Interviewer: The target is the response regulator MprA from Tautonia.

Its sequence: MAPRLLIVEDDFTLSEVWRTVFSARGWEVSVASSVAEGLARLDPAPDYLILDLQLPDGAGEAVLRRVRDSGLKTRVAVTTGSDDASRLAALEPEALFRKPVDVVDVWRLGSLSEAG

The starting minibinder: MAKLSARERRAIIREALRQMRAVFDRLKESVPPEEAPEYEEGVDKFLEIASKFGDPEHLQRIADSLKRILAEVQEEKRAQ

Backbone model:
């Protein structure tokens, strides 16, 4: 079964780069540009979630909270332009990347089977 | 802090887009055949938007990152 990636990001340039490079690795990729879309696309559960905290309709952490509250095994990489690290610690993202983000770093993390 | 003329800016954008296209073409070799049309459509859409709205420095950073990703993909295939 192909691994599933959900990207929740309103920056089209970033989301399309990630979609393209993960698709080339055989991932099934979904893209959402808002919190509401991200929540709607958690079924079926993604294996990897690239999640921007700064979205047009609210704080993206709501998507991460839903992942945790639903018991999904999704690996989550968070991107943010702000210092939200303490608020997110209890939700245990695999990684938190401060913007500007090097797309390679997020891609490498998602490509690893276990190591973070 | 280079000050770029409009001509220099366009040249950088064109070169970055060309480099990115070349990488996407190489990465397509790893895309399942049934997904290739959607992949090409996505690449075309990305390059169109980047051409119209992209910042030269930002696009060059993306191109450099994609080249590193391609190198890693090729290394994995060779080591497979």
């Amino acid at each position: 079964m192909a691994p599933r990636l959900l990207i929740v990001e309103d920056d089209f340039t970033l989301s399309e780069v990630w979609r393209t490079v993960f698709s080339a690795r055989g991932w099934e990729v979904s893209v959402a540009s808002s919190v509401a879309e991200g929540l709607a696309r958690l079924d079926p559960a993604p294996d990897y979630l690239i999640l921007d905290l700064q979205l047009p309709d609210g704080a993206g952490e709501a998507v991460l909270r839903r992942v945790r509250d639903s018991g999904l095994k999704t690996r989550v990489a968070v991107t943010t332009g702000s210092d939200d690290a303490s608020r997110l610690a209890a939700l245990e993202p695999e990684a938190l990347f401060r913007k500007p983000v090097d797309v390679v770093d997020v891609w490498r993390l998602g490509s690893l089977s276990e190591a973070g | 802090m280079a000050k770029l003329s409009a001509r220099e800016r366009r040249a950088i954008i064109r070169e970055a887009l060309r480099q990115m296209r070349a990488v996407f073409d190489r990465l397509k070799e790893s895309v399942p055949p049934e997904e290739a049309p959607e992949y090409e459509e996505g690449v075309d859409k990305f390059l169109e938007i980047a051409s119209k709205f992209g910042d030269p420095e930002h696009l060059q950073r993306i191109a450099d990152s994609l080249k590193r990703i391609l190198a890693e993909v090729q290394e994995e295939k060779r080591a497979q």

Designer: Every structure and effect on binding here is computed, not measured.

Interviewer: True or false: H to Q at position 58 would cost the binder some binding.

Designer: False; it is predicted to gain. H58, in the binder's third helix, only grazes the target's T13, whereas Q58 hydrogen-bonds to the target's D11. The flexible amide probably reaches that carboxylate more easily than the ring does. This mutant becomes the parent sequence, on which the next replacement is made.

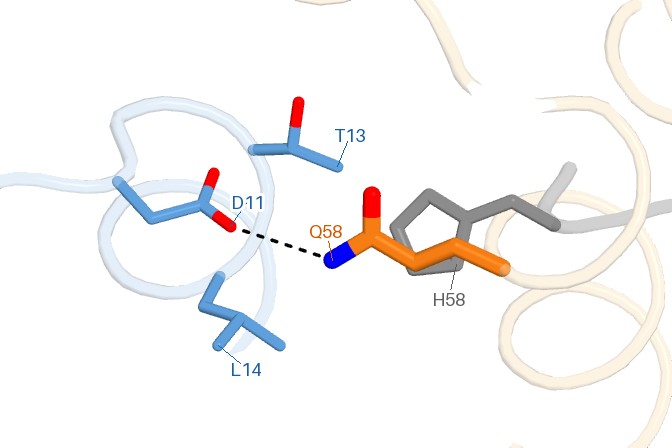
H to Q at position 58, with the old side chain gray, the new one orange and target residues D11, T13 and L14 blue. Dashes in these pictures mark polar contacts in a single prediction; the text follows the consensus of the predictions, so the two can differ.

Interviewer: Does the mutant with L to A at position 66 bind less well than the parent sequence?

Designer: Yes, less well in the prediction, so L66 stays. This third-helix leucine lightly touches the target's V17 and V21, while alanine makes no lasting contact. Shortening it may leave a gap beside those nonpolar residues.

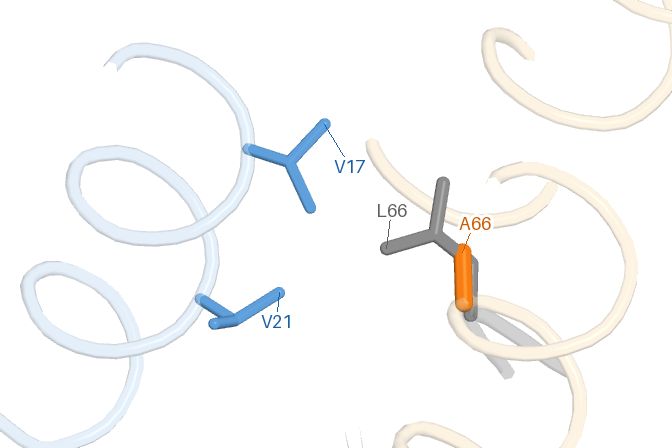
L to A at position 66, with target residues V17 and V21.

Interviewer: I need a binder at least as good as the parent sequence. Does R to A at position 7 clear that bar?

Designer: Yes, it is predicted to roughly match it. Neither residue at this first-helix site steadily contacts the target. The binder's K45 loses its packing against the target's F12, at no apparent cost. With nothing gained, R7 stays.

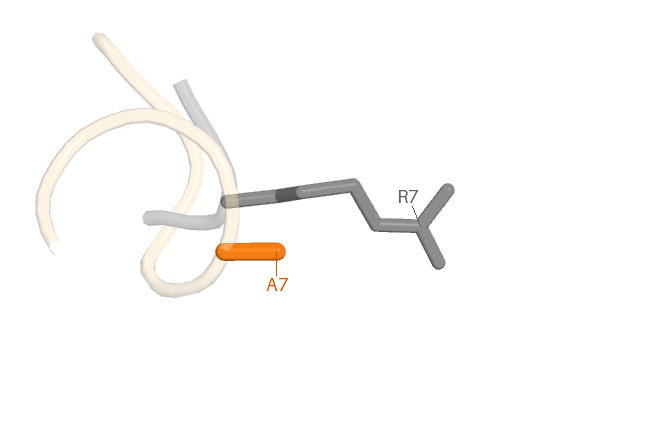
R to A at position 7, with no target residue near enough to draw.

Interviewer: True or false: Y to W at position 39 would weaken binding.

Designer: False; modelled binding improves. Y39, in the binder's second helix, rests against the target's T20. The larger tryptophan ring covers the target's T20, S23 and A24 and hydrogen-bonds to the T20 backbone. The binder's S65 and L66 also settle against the target's V104 and V17, respectively. W39 is carried forward.

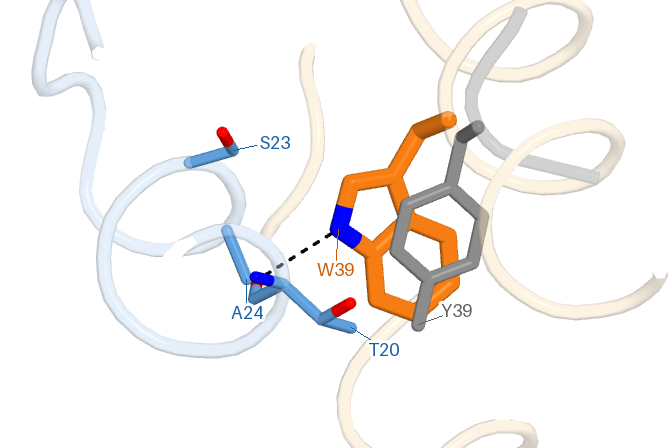
Y to W at position 39, with target residues T20, S23 and A24.

Interviewer: Does the mutant with S to H at position 65 bind less well than the parent sequence?

Designer: Yes, far less well by prediction. The binder's S65, in the third helix, hydrogen-bonds to the target's D102 and nestles against its V103 and V104. Histidine yields no reliable binding arrangement, so its contacts are unknown. I infer that the ring is too bulky for so close an approach. S65 stays.

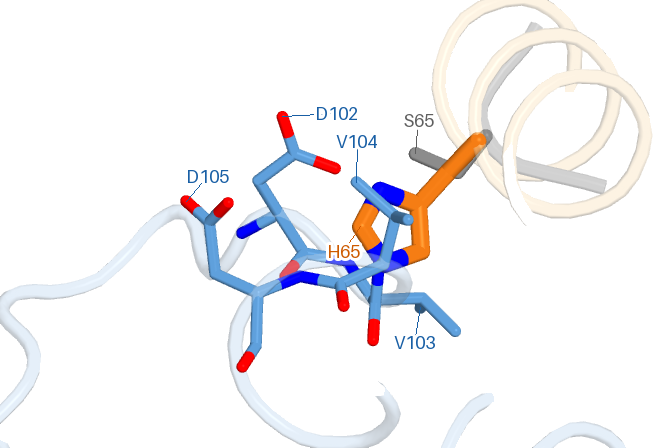
S to H at position 65, laid onto the parent sequence's pose, with target residues D102, V103, V104 and D105.

Interviewer: Is the mutant with V to P at position 31 at least as good as the parent sequence?

Designer: No, its predicted binding falls short. V31, in a binder loop, touches the target's A24, and proline gives that up. The binder shifts: its F24 and W39 leave the target's T20, while its R10, I13 and R14 meet the target's F12. Proline's constrained backbone may reshape the loop. V31 stays.

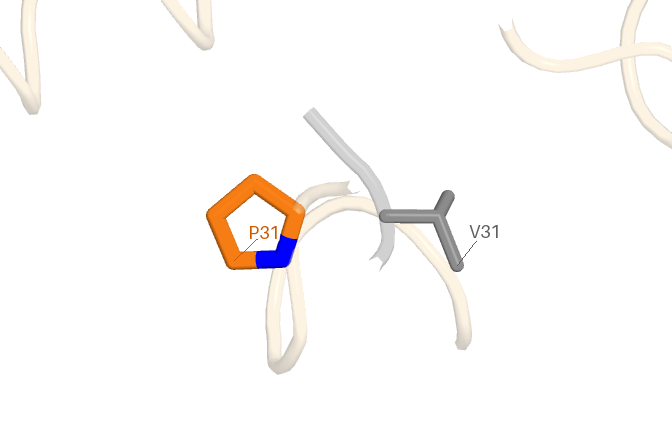
V to P at position 31, with the old binder laid onto the new pose and no target residue near enough to draw.

Interviewer: True or false: R to E at position 68 would cost some binding.

Designer: False; computed binding improves. The binder's R68, in the third helix, forms a salt bridge with the target's D102 but sits near the target's R108, another positive charge. Glutamate pairs with R108 instead and still touches the target's V104, plausibly turning repulsion into attraction. The binder's R61 now pairs with D102 and hydrogen-bonds to the target's P100 backbone, while the binder's S65 moves its hydrogen bond from D102 to the target's V103 backbone. E68 joins the parent sequence.

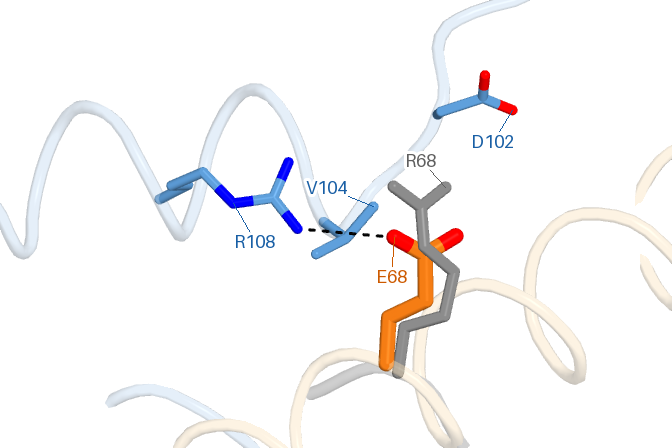
R to E at position 68, with target residues D102, V104 and R108.

Interviewer: Does the mutant with A to E at position 50 bind less well than the parent sequence?

Designer: Yes, the predicted loss is large. A50, in the binder's second helix, has no stable target contact. Glutamate touches and hydrogen-bonds to the target's T13, but the binder's W39 loses its hydrogen bond to the target's T20, and the binder's L66 loses its packing on the target's V17. Accommodating a longer, charged side chain seems to cost more than the new bond returns. A50 stays.

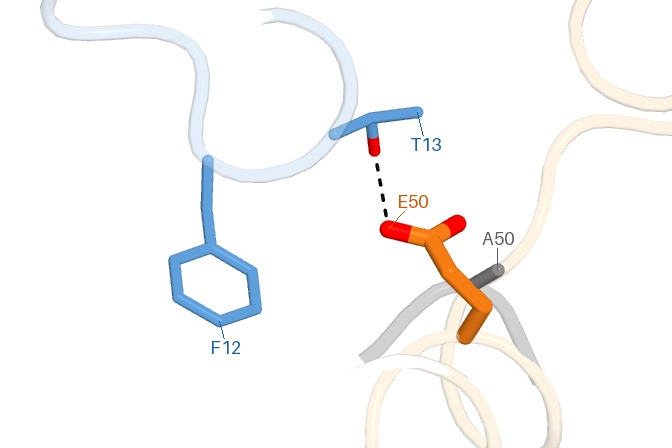
A to E at position 50, with target residues F12 and T13.

Interviewer: With the parent sequence as the bar, does R to Y at position 61 clear it?

Designer: No, it is predicted to fall far short. The binder's R61, in the third helix, lies against the target's P100, bonds to its backbone and pairs with the target's D102. With tyrosine, the binder cannot be placed confidently. A neutral ring cannot supply that salt bridge, which may explain the loss. R61 stays.

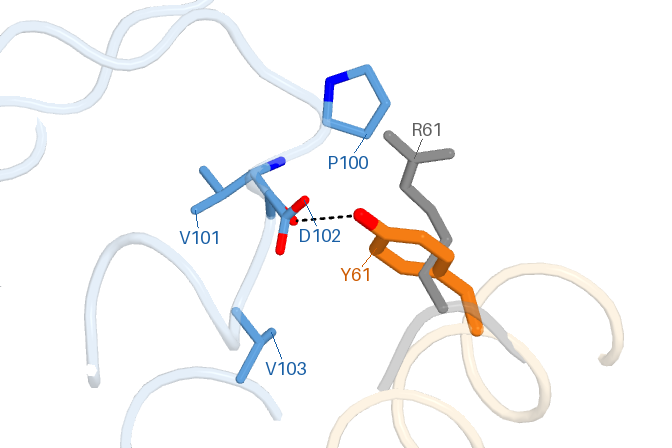
R to Y at position 61, with target residues P100, V101, D102 and V103.

Interviewer: True or false: F to L at position 24 would loosen the binder's hold.

Designer: False; its predicted hold strengthens. F24, in the binder's first helix, packs against the target's T20, which leucine hardly reaches. However, the binder's L27 now meets the target's A24, and the binder's W39 hydrogen-bonds to the target's S23. The smaller side chain may let its neighbours settle closer. That apparently outweighs the binder's F46 leaving the target's T13, and the binder's K45 nearing the target's like-charged R19. L24 is carried forward.

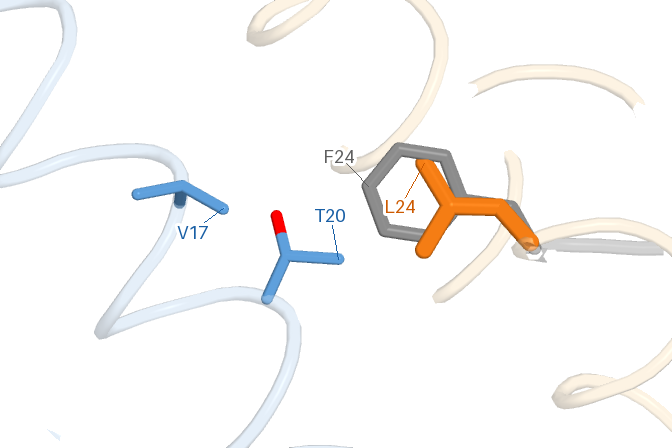
F to L at position 24, with target residues V17 and T20.

Interviewer: Does the mutant with F to Y at position 46 bind less well than the parent sequence?

Designer: Yes, less well as modelled. F46, in the binder's second helix, lies against the target's E16 and V17. The mutant docks differently, with tyrosine against the target's L14 and hydrogen-bonded to its V101 backbone. The added hydroxyl may fit poorly in the original site. F46 stays.

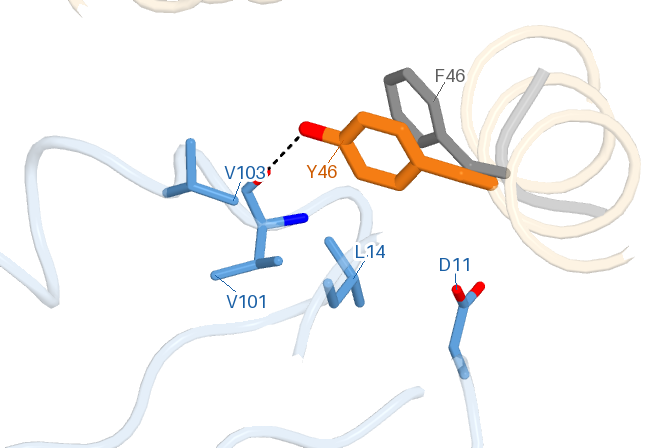
F to Y at position 46, with the old binder laid onto the new pose, beside target residues D11, L14, V101 and V103.

Interviewer: I need to match or beat the parent sequence. Does I to F at position 62 manage that?

Designer: No, expected binding is far weaker. I62, in the binder's third helix, contacts the target's V17, and no dependable arrangement emerges with phenylalanine. The larger, rigid ring probably crowds the interface. I62 stays.

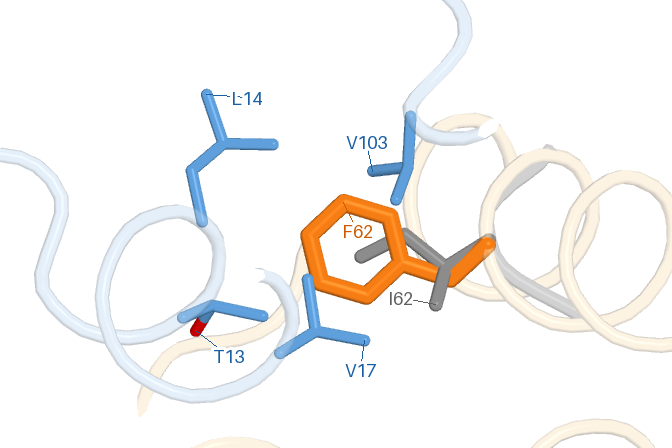
I to F at position 62, laid onto the parent sequence's pose, with target residues T13, L14, V17 and V103.

Interviewer: True or false: W to F at position 39 would sacrifice some binding.

Designer: False; predicted binding is about the same. Phenylalanine still covers the target's T20 and A24, but lacks tryptophan's hydrogen bonds and its contact with the target's S23. This suggests that aromatic packing matters more here than those bonds. The parent sequence keeps W39.

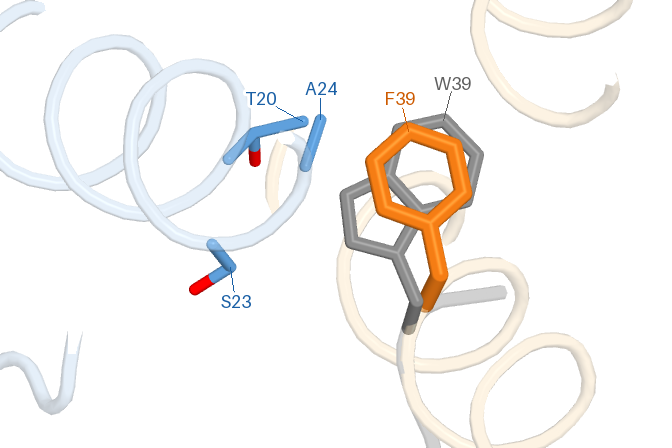
W to F at position 39, with target residues T20, S23 and A24.

Interviewer: Does the mutant with E to A at position 72 bind less well than the parent sequence?

Designer: No, about as well by prediction. The binder's E72, in the third helix, touches the target's W107 and forms a salt bridge with its R108. Alanine keeps only the W107 contact. The bridge may be dispensable because the binder's E68 also pairs with R108. E72 stays.

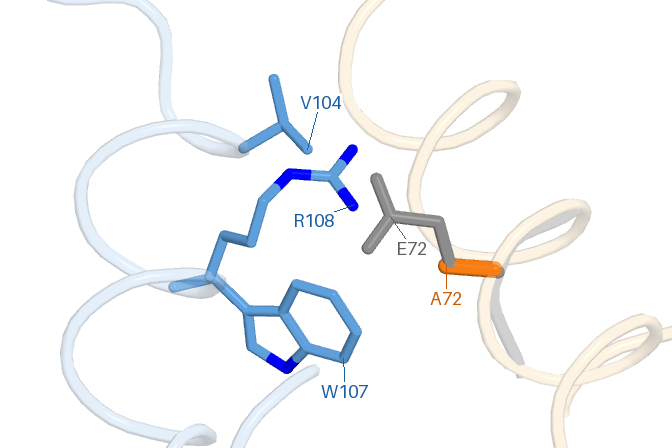
E to A at position 72, with target residues V104, W107 and R108.

Interviewer: Does L to D at position 59 give me a binder at least as good as the parent sequence?

Designer: No, computed binding falls far short. L59, in the binder's third helix, only brushes the target's T13, as does aspartate. Yet the binder shifts: its L27 and V31 leave the target's A24, and its W39 loses the bond to the target's T20 backbone. The binder's R10, I13 and R14 meet the target's F12 instead. Leucine may help position the helices. L59 stays.

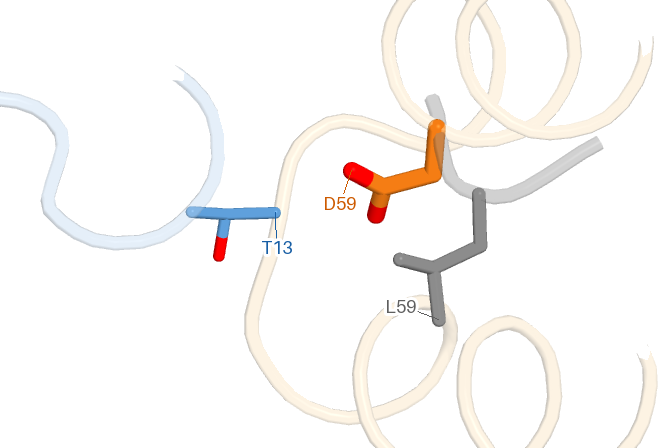
L to D at position 59, with target residue T13.

Interviewer: True or false: L to N at position 59 would cost some binding.

Designer: True, and the predicted loss is large. Like leucine, asparagine just skims the target's T13, but the binder shifts, gaining and losing the same contacts as with aspartate. Asparagine is neutral, so negative charge alone cannot explain both results. L59 remains.

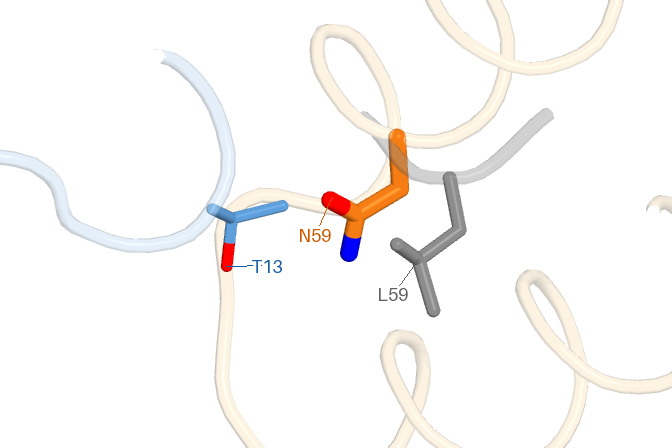
L to N at position 59, with target residue T13.

Interviewer: Does the mutant with L to K at position 59 bind less well than the parent sequence?

Designer: Yes, far less well as modelled. Lysine packs more fully against the target's T13, and the binder's F46 and Q58 gain contacts with the target's T13 and P100, respectively. But the binder shifts and again loses those contacts at the target's A24 and T20. Acidic, neutral polar and basic replacements all suffer, so I infer that leucine's nonpolar bulk supports the binder's shape. L59 stays.

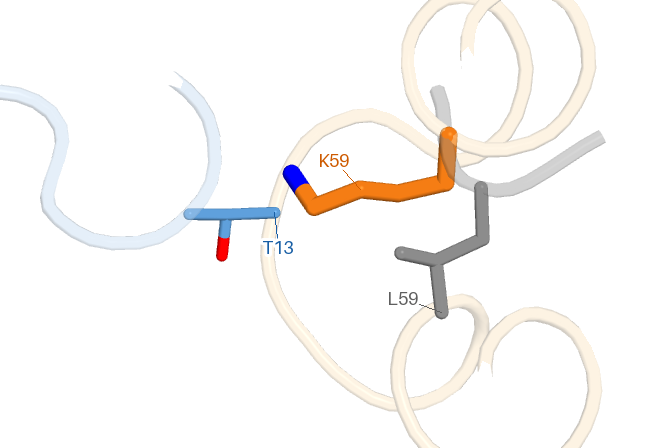
L to K at position 59, with target residue T13.

Interviewer: Which design comes out best overall?

Designer: The one combining H to Q at position 58, Y to W at position 39, R to E at position 68 and F to L at position 24. It is predicted to bind far better than the start, with a confidently modelled interface.

Its sequence: MAKLSARERRAIIREALRQMRAVLDRLKESVPPEEAPEWEEGVDKFLEIASKFGDPEQLQRIADSLKEILAEVQEEKRAQ

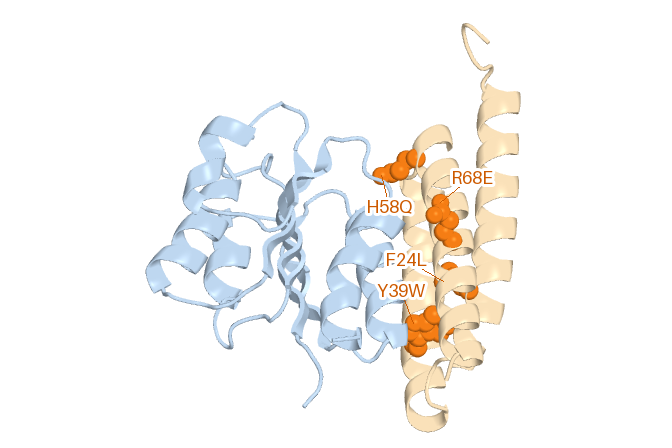
The final complex, with the target pale blue, the binder pale orange and side chains that differ from the start as orange spheres.

Interviewer: What does this target want from a binder?

Designer: The predictions favor nonpolar packing around the target's V17, from the binder's F46, I62 and L66. Near the target's T20 and A24, they favor tryptophan or phenylalanine at binder position 39, with leucine at 24 and valine at 31. The binder's I69 and V73 cover the target's W107, though no mutant tests them.

Among polar contacts, they favor glutamine at binder position 58 for the target's D11, arginine at 61 for its D102 and glutamate at 68 for its R108, with a small serine at 65 against the target's backbone.

They argue against bulky rings at binder positions 62 and 65, tyrosine at 46 or 61, alanine at 66, proline at 31, glutamate at 50 and polar residues at 59. Even positions that scarcely meet the target can carry a large predicted cost when replacing them disturbs contacts elsewhere.